# Mutating a nanobody against D-aminoacyl-tRNA deacylase

The target, a bacterial D-aminoacyl-tRNA deacylase: MRAFVQRVTQASVAVAKEDYERSIEQGFLIFFGVSAFDTEEDYQFILRKIKSLRIFSDEDGKMNLSLKQVNGEILLVSQFTLYGSVKNNNRPSFTNSANPTMATMYYERLISDLSLDYTVKTGIFGADMKVSLLNDGPVSILIDSKEA

The starting nanobody: QVQLVESGGGLVQAGDSLRLSCAASGRTDRLMLTAWFRQAPGKEREFVAAITKASVFTYYADSVRGRFTISKDNAKNTVNLRMNSLKSEDTAIYYCAASLEYSPGLTPRLSEYDYWGQGTQVTVSS

The predicted pose of the binder on its target:
Amino acid sequence: MRAFVQRVTQASVAVAKEDYERSIEQGFLIFFGVSAFDTEEDYQFILRKIKSLRIFSDEDGKMNLSLKQVNGEILLVSQFTLYGSVKNNNRPSFTNSANPTMATMYYERLISDLSLDYTVKTGIFGADMKVSLLNDGPVSILIDSKEA
Amino acid sequence: QVQLVESGGGLVQAGDSLRLSCAASGRTDRLMLTAWFRQAPGKEREFVAAITKASVFTYYADSVRGRFTISKDNAKNTVNLRMNSLKSEDTAIYYCAASLEYSPGLTPRLSEYDYWGQGTQVTVSS
């Protein structure tokens, strides 16, 4: 299971065909992807790491603060292309990505579990989305439950 | 665009059961949340029940918990409300609603929902 986390001063997602726009200020833009082989253990690892990740600067300029400590927001975007492979071809293969039903199940759980402690805003699942962000740092962290 | 059409309303007696169906058509693959609301004469529209796209979560108003069951029929692309032990206070127009997003703390709110059906009348006589 993968969460690609970017530290932002602002981020937004738009789907013009649906007249849909959501934005956050300081916080995380998270691209979330589910593999065909993911289990409950993978989910709990991703959830725990998102909540405990320390990548915000303290008074001394060190990455010691969590999202909670800066009252940051989450923009969560479901992204099956995190499992895109170009190992064999320049066109990505997605054979290791979960089917839509499995991906939606974990996506719903992640929204619910993060919403207990954070303001969570989302894109539209399966839509063509325009995502904009100001990466603050830059800081980009790939959390991969299979590489822990 | 999404269109929602309710069916299954009618006149029943107190204690009876009734099943409502919400048929969704159009771009339904993007709907994350589907709900039932109801509006009795002279009252505000109130939340009844909701179900998420993958059916991982269901929500119920306290007034219907244990009597009503929300479910999905993926083969028919419908969201159903089975209403058992009906009471006269369940008399209302029942509306199907759907949202492009899922916000757990906002599920009962009218403003959460992007699409609405025309409603179906349920009348429960004593």
């Amino acid at each position: 299971m993968r969460a690609f986390v970017q530290r932002v001063t602002q981020a937004s997602v738009a789907v013009a065909k649906e007249d849909y726009e959501r934005s956050i200020e300081q916080g995380f833009l998270i691209f979330f992807g589910v593999s065909a082989f993911d289990t409950e253990e993978d989910y709990q690892f991703i959830l725990r790491k998102i909540k405990s990740l320390r990548i915000f600067s303290d008074e001394d300029g060190k990455m010691n603060l969590s999202l909670k400590q800066v009252n940051g927001e989450i923009l969560l975007v479901s992204q099956f292309t995190l499992y895109g492979s170009v190992k064999n071809n320049n066109r990505p293969s997605f054979t290791n990505s979960a089917n839509p039903t499995m991906a939606t199940m974990y996506y719903e759980r992640l929204i619910s579990d993060l919403s207990l402690d954070y303001t969570v805003k989302t894109g539209i699942f399966g839509a063509d989305m325009k995502v904009s962000l100001l990466n603050d740092g830059p800081v980009s962290i790939l959390i991969d439950s299979k590489e822990a | 665009q999404v269109q929602l059409v309710e069916s299954g309303g009618g006149l029943v007696q107190a204690g009876d059961s009734l099943r409502l169906s919400c048929a969704a058509s159009g771009r339904t693959d993007r709907l994350m949340l589907t709900a039932w609301f109801r509006q009795a004469p002279g009252k505000e529209r109130e939340f009844v029940a909701a179900i998420t796209k993958a059916s991982v979560f269901t929500y119920y108003a306290d007034s219907v918990r244990g009597r009503f069951t929300i479910s999905k029929d993926n083969a028919k692309n419908t969201v159903n409300l089975r209403m058992n032990s009906l009471k006269s206070e369940d008399t209302a127009i029942y509306y199907c609603a759907a949202s492009l997003e899922y916000s757990p703390g906002l599920t009962p709110r009218l403003s959460e929902y992007d699409y609405w059906g025309q409603g179906t009348q349920v009348t429960v006589s004593s």

The site centred on a target helix bearing Thr104, Met105, Glu108, Ile111, Ser112 and Ser115. Nearby lay the target's Glu18, the strand residues Tyr20 and Arg22, and a loop carrying Ile124, Phe125 and Ala127. The nanobody used all three CDR loops, and its residues are numbered sequentially here rather than by an antibody scheme.

Every structure and effect described was computed from a prediction of the interface, not measured. Each step mutated the best design so far, the current lead, and was compared with it.

## 1. E101P

We began in CDR3, where the binder's Glu101 formed a salt bridge with the target's Arg22, and both hydrogen-bonded to and rested against its Tyr20. With proline there, the modelled interface improved, and this became the current lead.

Pro101 kept only the packing against Tyr20, while the binder's Met32 gained a contact with target Thr104. Proline restricts the backbone, so a stiffer loop may have been worth more than the lost polar bonds.

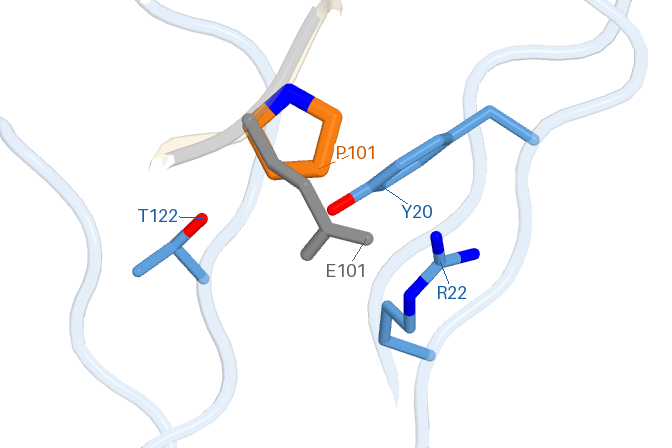
E101P near target Tyr20, Arg22 and Thr122, with the old side chain gray, the new one orange and target residues blue. These views use one predicted model apiece and draw its polar contacts as dashes; the discussion ignores those that don't recur across predictions.

## 2. Y102I

Next door, the binder's Tyr102 lay against Glu108 and Ile111 of the target helix. The isoleucine variant was expected to be a much weaker binder.

It could not be placed on the target with confidence. Isoleucine is hydrophobic, but shorter and branched, and probably could not cover the helix as a flat ring did.

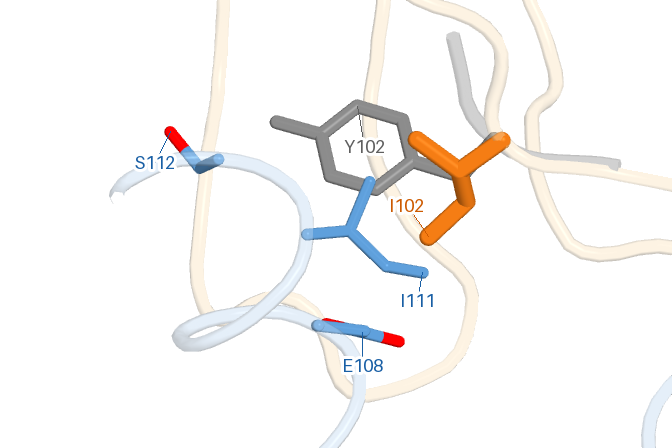
Y102I beside target Glu108, Ile111 and Ser112.

## 3. A54Y + L100H

In CDR2, Ala54 touched the target's Thr104 and Met105 and made a backbone hydrogen bond to its Glu108. In CDR3, Leu100 met target Glu18 and Ile124. The modelled interface deteriorated sharply.

No reliable pose emerged. Tyrosine may have crowded the helix, or histidine may have been too polar for Ile124; the pair left that open.

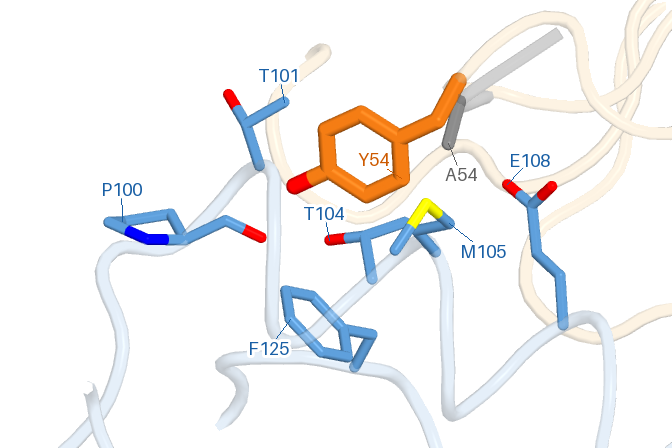
A54Y laid onto the lead's pose, near target Thr104, Met105 and Glu108.

## 4. A54N + P104M

This step changed Ala54 again, along with the binder's Pro104, which nestled against target Ile111, Ser112 and Ser115. A far weaker binder was predicted.

Its placement was uncertain. Asparagine added polar bulk and methionine replaced a compact, rigid ring with a flexible chain, and either could have spoiled the fit along the helix.

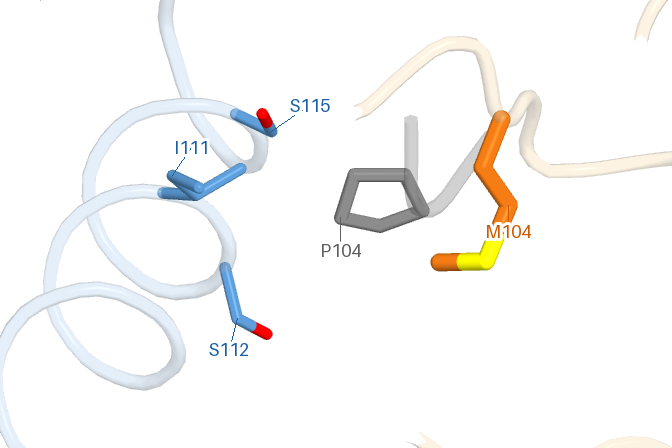
P104M laid onto the lead's pose, near target Ile111, Ser112 and Ser115.

## 5. Y102D

Here aspartate replaced the binder's ring that covered target Glu108 and Ile111. The modelled interface deteriorated severely.

With no trustworthy pose, we could only infer why: the mutation removed the aromatic surface, as isoleucine had, and also brought a negative charge toward Glu108.

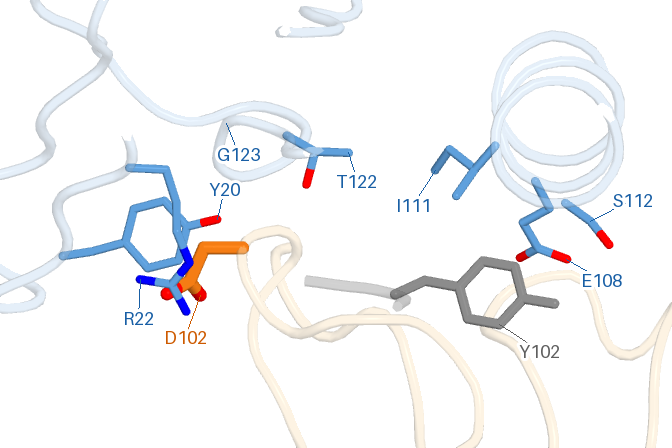
Y102D laid onto the lead's pose, with target residues including Arg22, Glu108 and Ile111.

## 6. V56H + Y115K

Val56 in CDR2 touched the target's Met105, and Tyr115 in CDR3 hydrogen-bonded to its Glu18. This pair was expected to bind much more weakly.

The complex had no convincing arrangement. Lysine might seem a natural partner for glutamate, but charge alone does not ensure the right geometry, and histidine may equally have disturbed the nonpolar contact with Met105.

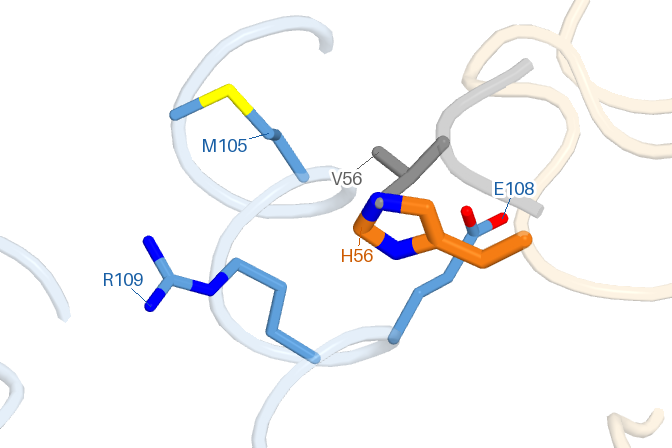
V56H beside target Met105, Glu108 and Arg109.

## 7. T52A + Y102G

Both binder residues touched the target's Glu108: Thr52 in CDR2 through packing and a hydrogen bond, and Tyr102 with a ring that also reached Ile111. Trimming them made the modelled interface deteriorate steeply.

No dependable pose remained. Losing a hydroxyl and a whole ring probably left Glu108 poorly supported, though their shares could not be separated.

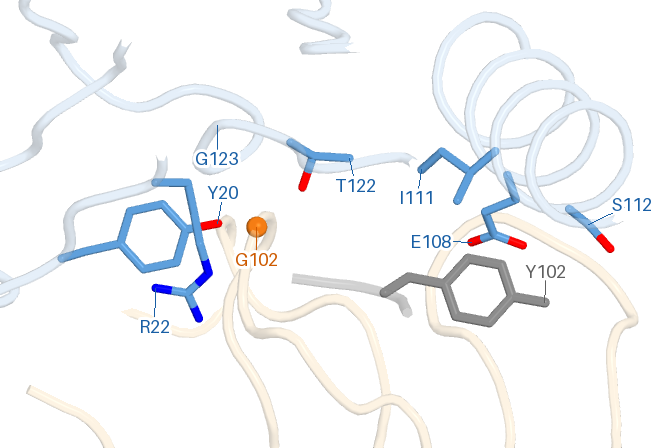
Y102G laid onto the lead's pose, with target residues including Glu108, Ile111 and Ser112.

## 8. L100D

The binder's Leu100, lying against target Glu18 and Ile124, was now changed alone. Aspartate gave a design expected to be a far weaker binder.

It had no well-defined position on the target. A carboxylate would likely repel Glu18 and offer Ile124 little, suggesting a preference for a nonpolar side chain that also fitted the histidine result.

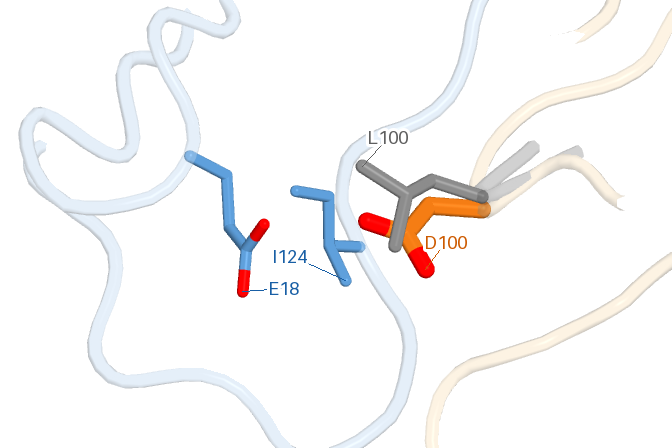
L100D laid onto the lead's pose, near target Glu18 and Ile124.

## 9. A54S + P101G

Two small binder residues changed together: Ala54, against the target helix, and Pro101, against target Tyr20. The modelled interface deteriorated greatly.

The pose became unreliable. Glycine may have loosened CDR3 while giving up the Tyr20 contact, but serine's added hydroxyl could also have contributed.

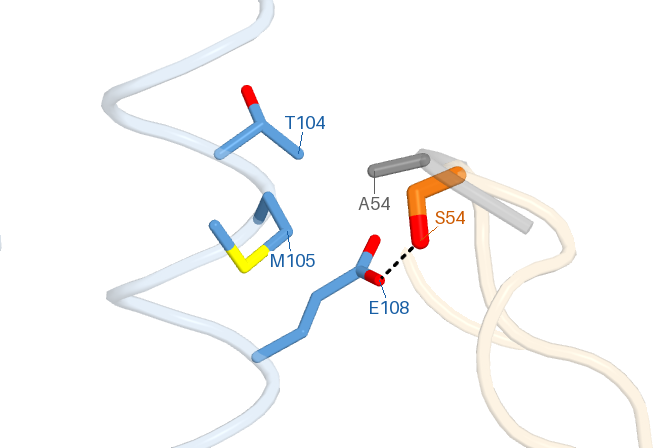
A54S beside target Thr104, Met105 and Glu108.

## 10. A54V + P101Y

The same two binder positions, facing the target's helix and its Tyr20, now received larger side chains. The result was expected to be a weaker binder, though the drop was less drastic than with serine and glycine.

Val54 kept alanine's contacts, and Tyr101 touched target Tyr20 and Arg22, hydrogen-bonding to the latter. However, the binder's Met32 lost touch with target Glu108, and its Lys53 with target Phe125. The extra bulk may have shifted the nanobody, trading central packing for a peripheral bond.

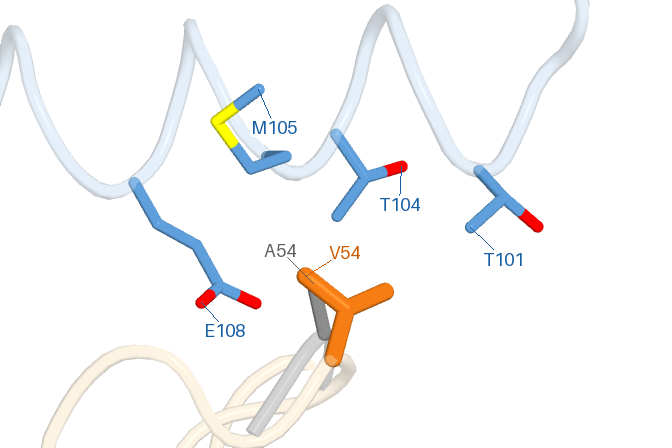
A54V beside target Thr101, Thr104, Met105 and Glu108.

## 11. Y102F + G105K

The binder's Tyr102 still covered target Glu108 and Ile111, whereas its Gly105, further along CDR3, made no consistent contact. With these mutations the modelled interface improved, giving a new current lead that also retained Pro101.

Phe102 kept both contacts, so the tyrosine hydroxyl appeared dispensable. Lys105 added a hydrogen bond to the backbone of target Ser115. That bond may have helped, but neither mutation was tested alone.

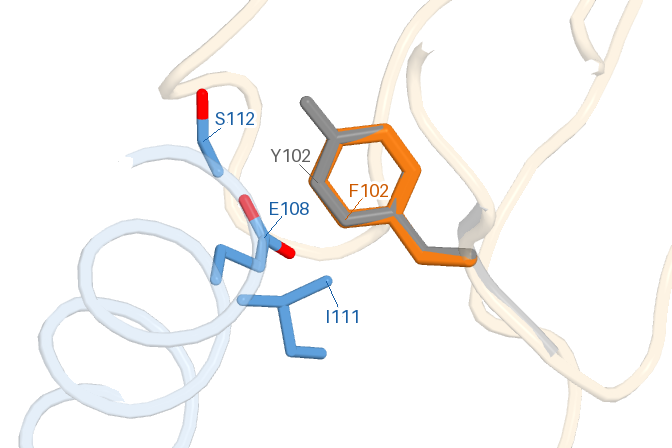
Y102F beside target Glu108, Ile111 and Ser112.

## 12. F57Y + Y115A

Phe57 in CDR2 lay across the target's Glu108, Arg109 and Ser112, while the binder's Tyr115 hydrogen-bonded to target Glu18. We were left with a design expected to be a much weaker binder.

It could not be positioned reliably. Alanine could not make the bond to Glu18, a plausible cost, although the new hydroxyl at position 57 may also have fitted poorly.

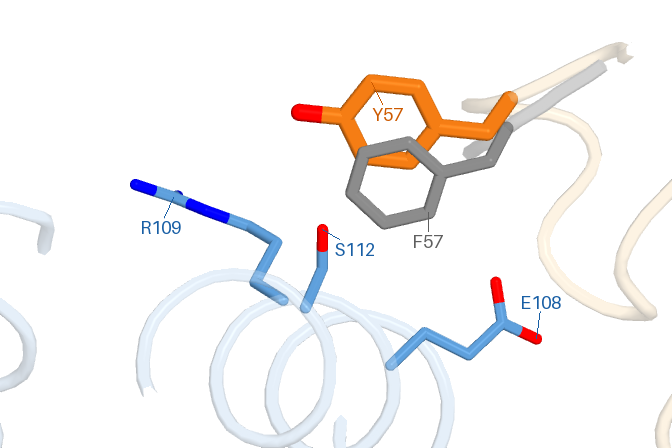
F57Y laid onto the lead's pose, near target Glu108, Arg109 and Ser112.

## 13. D29Q + T52R

Asp29 in CDR1 only grazed the target's Phe125, while the binder's Thr52 sat against target Glu108 and hydrogen-bonded to it. The modelled interface deteriorated badly.

No credible pose was found. Despite its complementary charge, arginine may have been too long for threonine's place, though an effect of glutamine could not be excluded.

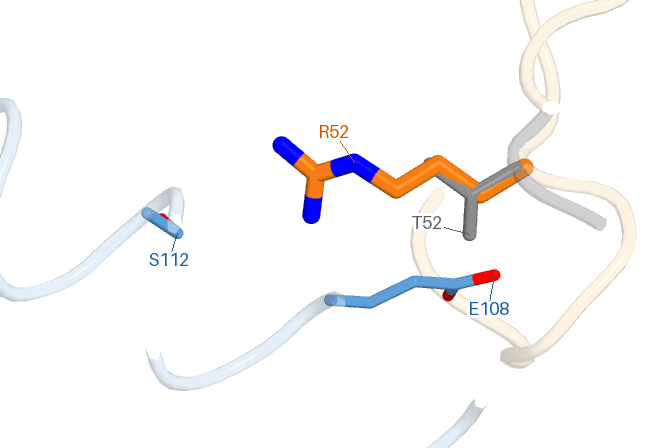
T52R laid onto the lead's pose, near target Glu108 and Ser112.

## 14. F102M + K105L

This step revisited the binder's Phe102, on target Glu108 and Ile111, and its Lys105, bonded to the backbone of target Ser115. The variant was expected to be a far weaker binder.

Met102 still reached both partners, but Leu105 made no lasting contact. The binder's Lys53 also parted from target Phe125, and its Pro104 from target Ser112. Losing the ring, the hydrogen bond or both may have loosened the wider fit.

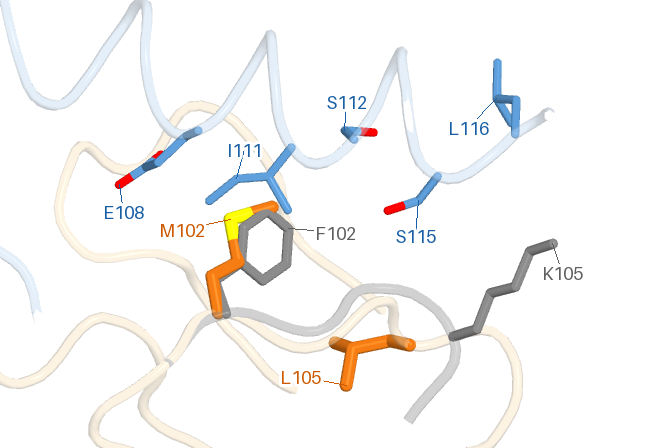
F102M + K105L near target Glu108, Ile111, Ser112, Ser115 and Leu116.

## 15. L106E + P108S

Neither Leu106 nor Pro108, both in the binder's CDR3, touched the target consistently. The modelled interface improved, and the variant became the current lead.

Glu106 and Ser108 made no regular contacts either, so contacts did not explain the gain. An indirect effect on loop shape was possible.

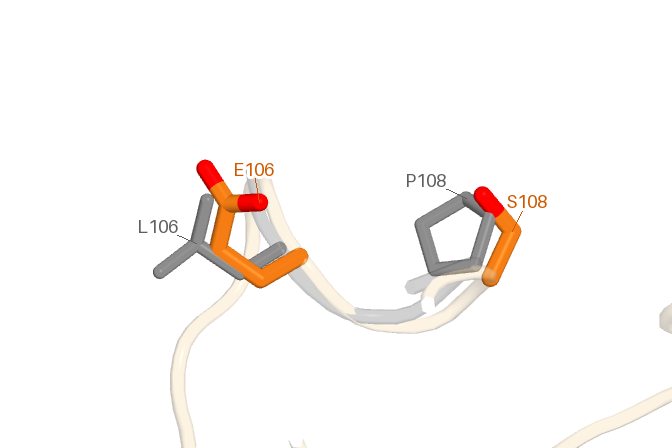
L106E + P108S, with no target residue close enough to be drawn.

## What the target wanted

The best design overall carried E101P + Y102F + G105K + L106E + P108S. Its predicted interface was confident, and it was expected to be a much stronger binder than the starting nanobody.

Its sequence: QVQLVESGGGLVQAGDSLRLSCAASGRTDRLMLTAWFRQAPGKEREFVAAITKASVFTYYADSVRGRFTISKDNAKNTVNLRMNSLKSEDTAIYYCAASLPFSPKETSRLSEYDYWGQGTQVTVSS

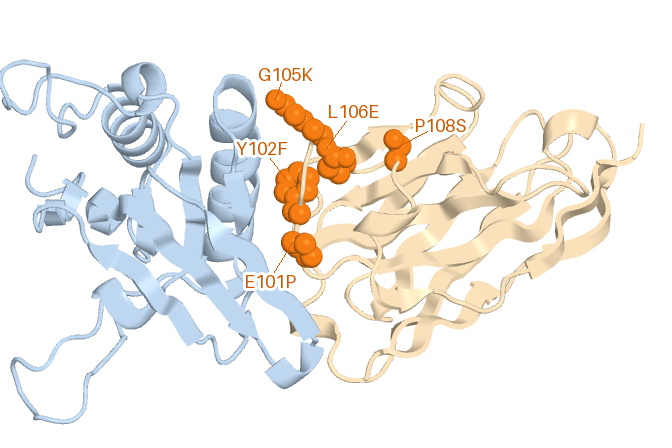
The final complex, with the target pale blue, the binder pale orange and side chains that differ from the start as orange spheres.

The predictions favored a binder that closely surrounded Glu108 on the target helix. Thr52 hydrogen-bonded to it, as did the backbone at Lys53 and Ala54, while Met32, Phe57 and Phe102 packed against it. An aromatic ring at binder position 102, also covering target Ile111, was the best-supported preference. Small Ala54, nonpolar Val56 and compact Pro104 completed the fit, although these and Thr52 and Phe57 were only ever changed in pairs.

Around that core, the favored design placed nonpolar Leu100 against target Ile124, rigid Pro101 against Tyr20, and Lys105 within bonding reach of the Ser115 backbone. The binder's Tyr115 and Arg30, the latter never mutated, gave target Glu18 a hydrogen bond and a salt bridge. Polar residues were accepted at binder positions 106 and 108, away from the target.

The predictions argued against aspartate at binder position 100 or 102, against losing the ring at 102 and, more tentatively, against enlarging 52 or 54. They also gave little reason to pursue polar bonds to target Arg22 at the expense of close packing along the helix.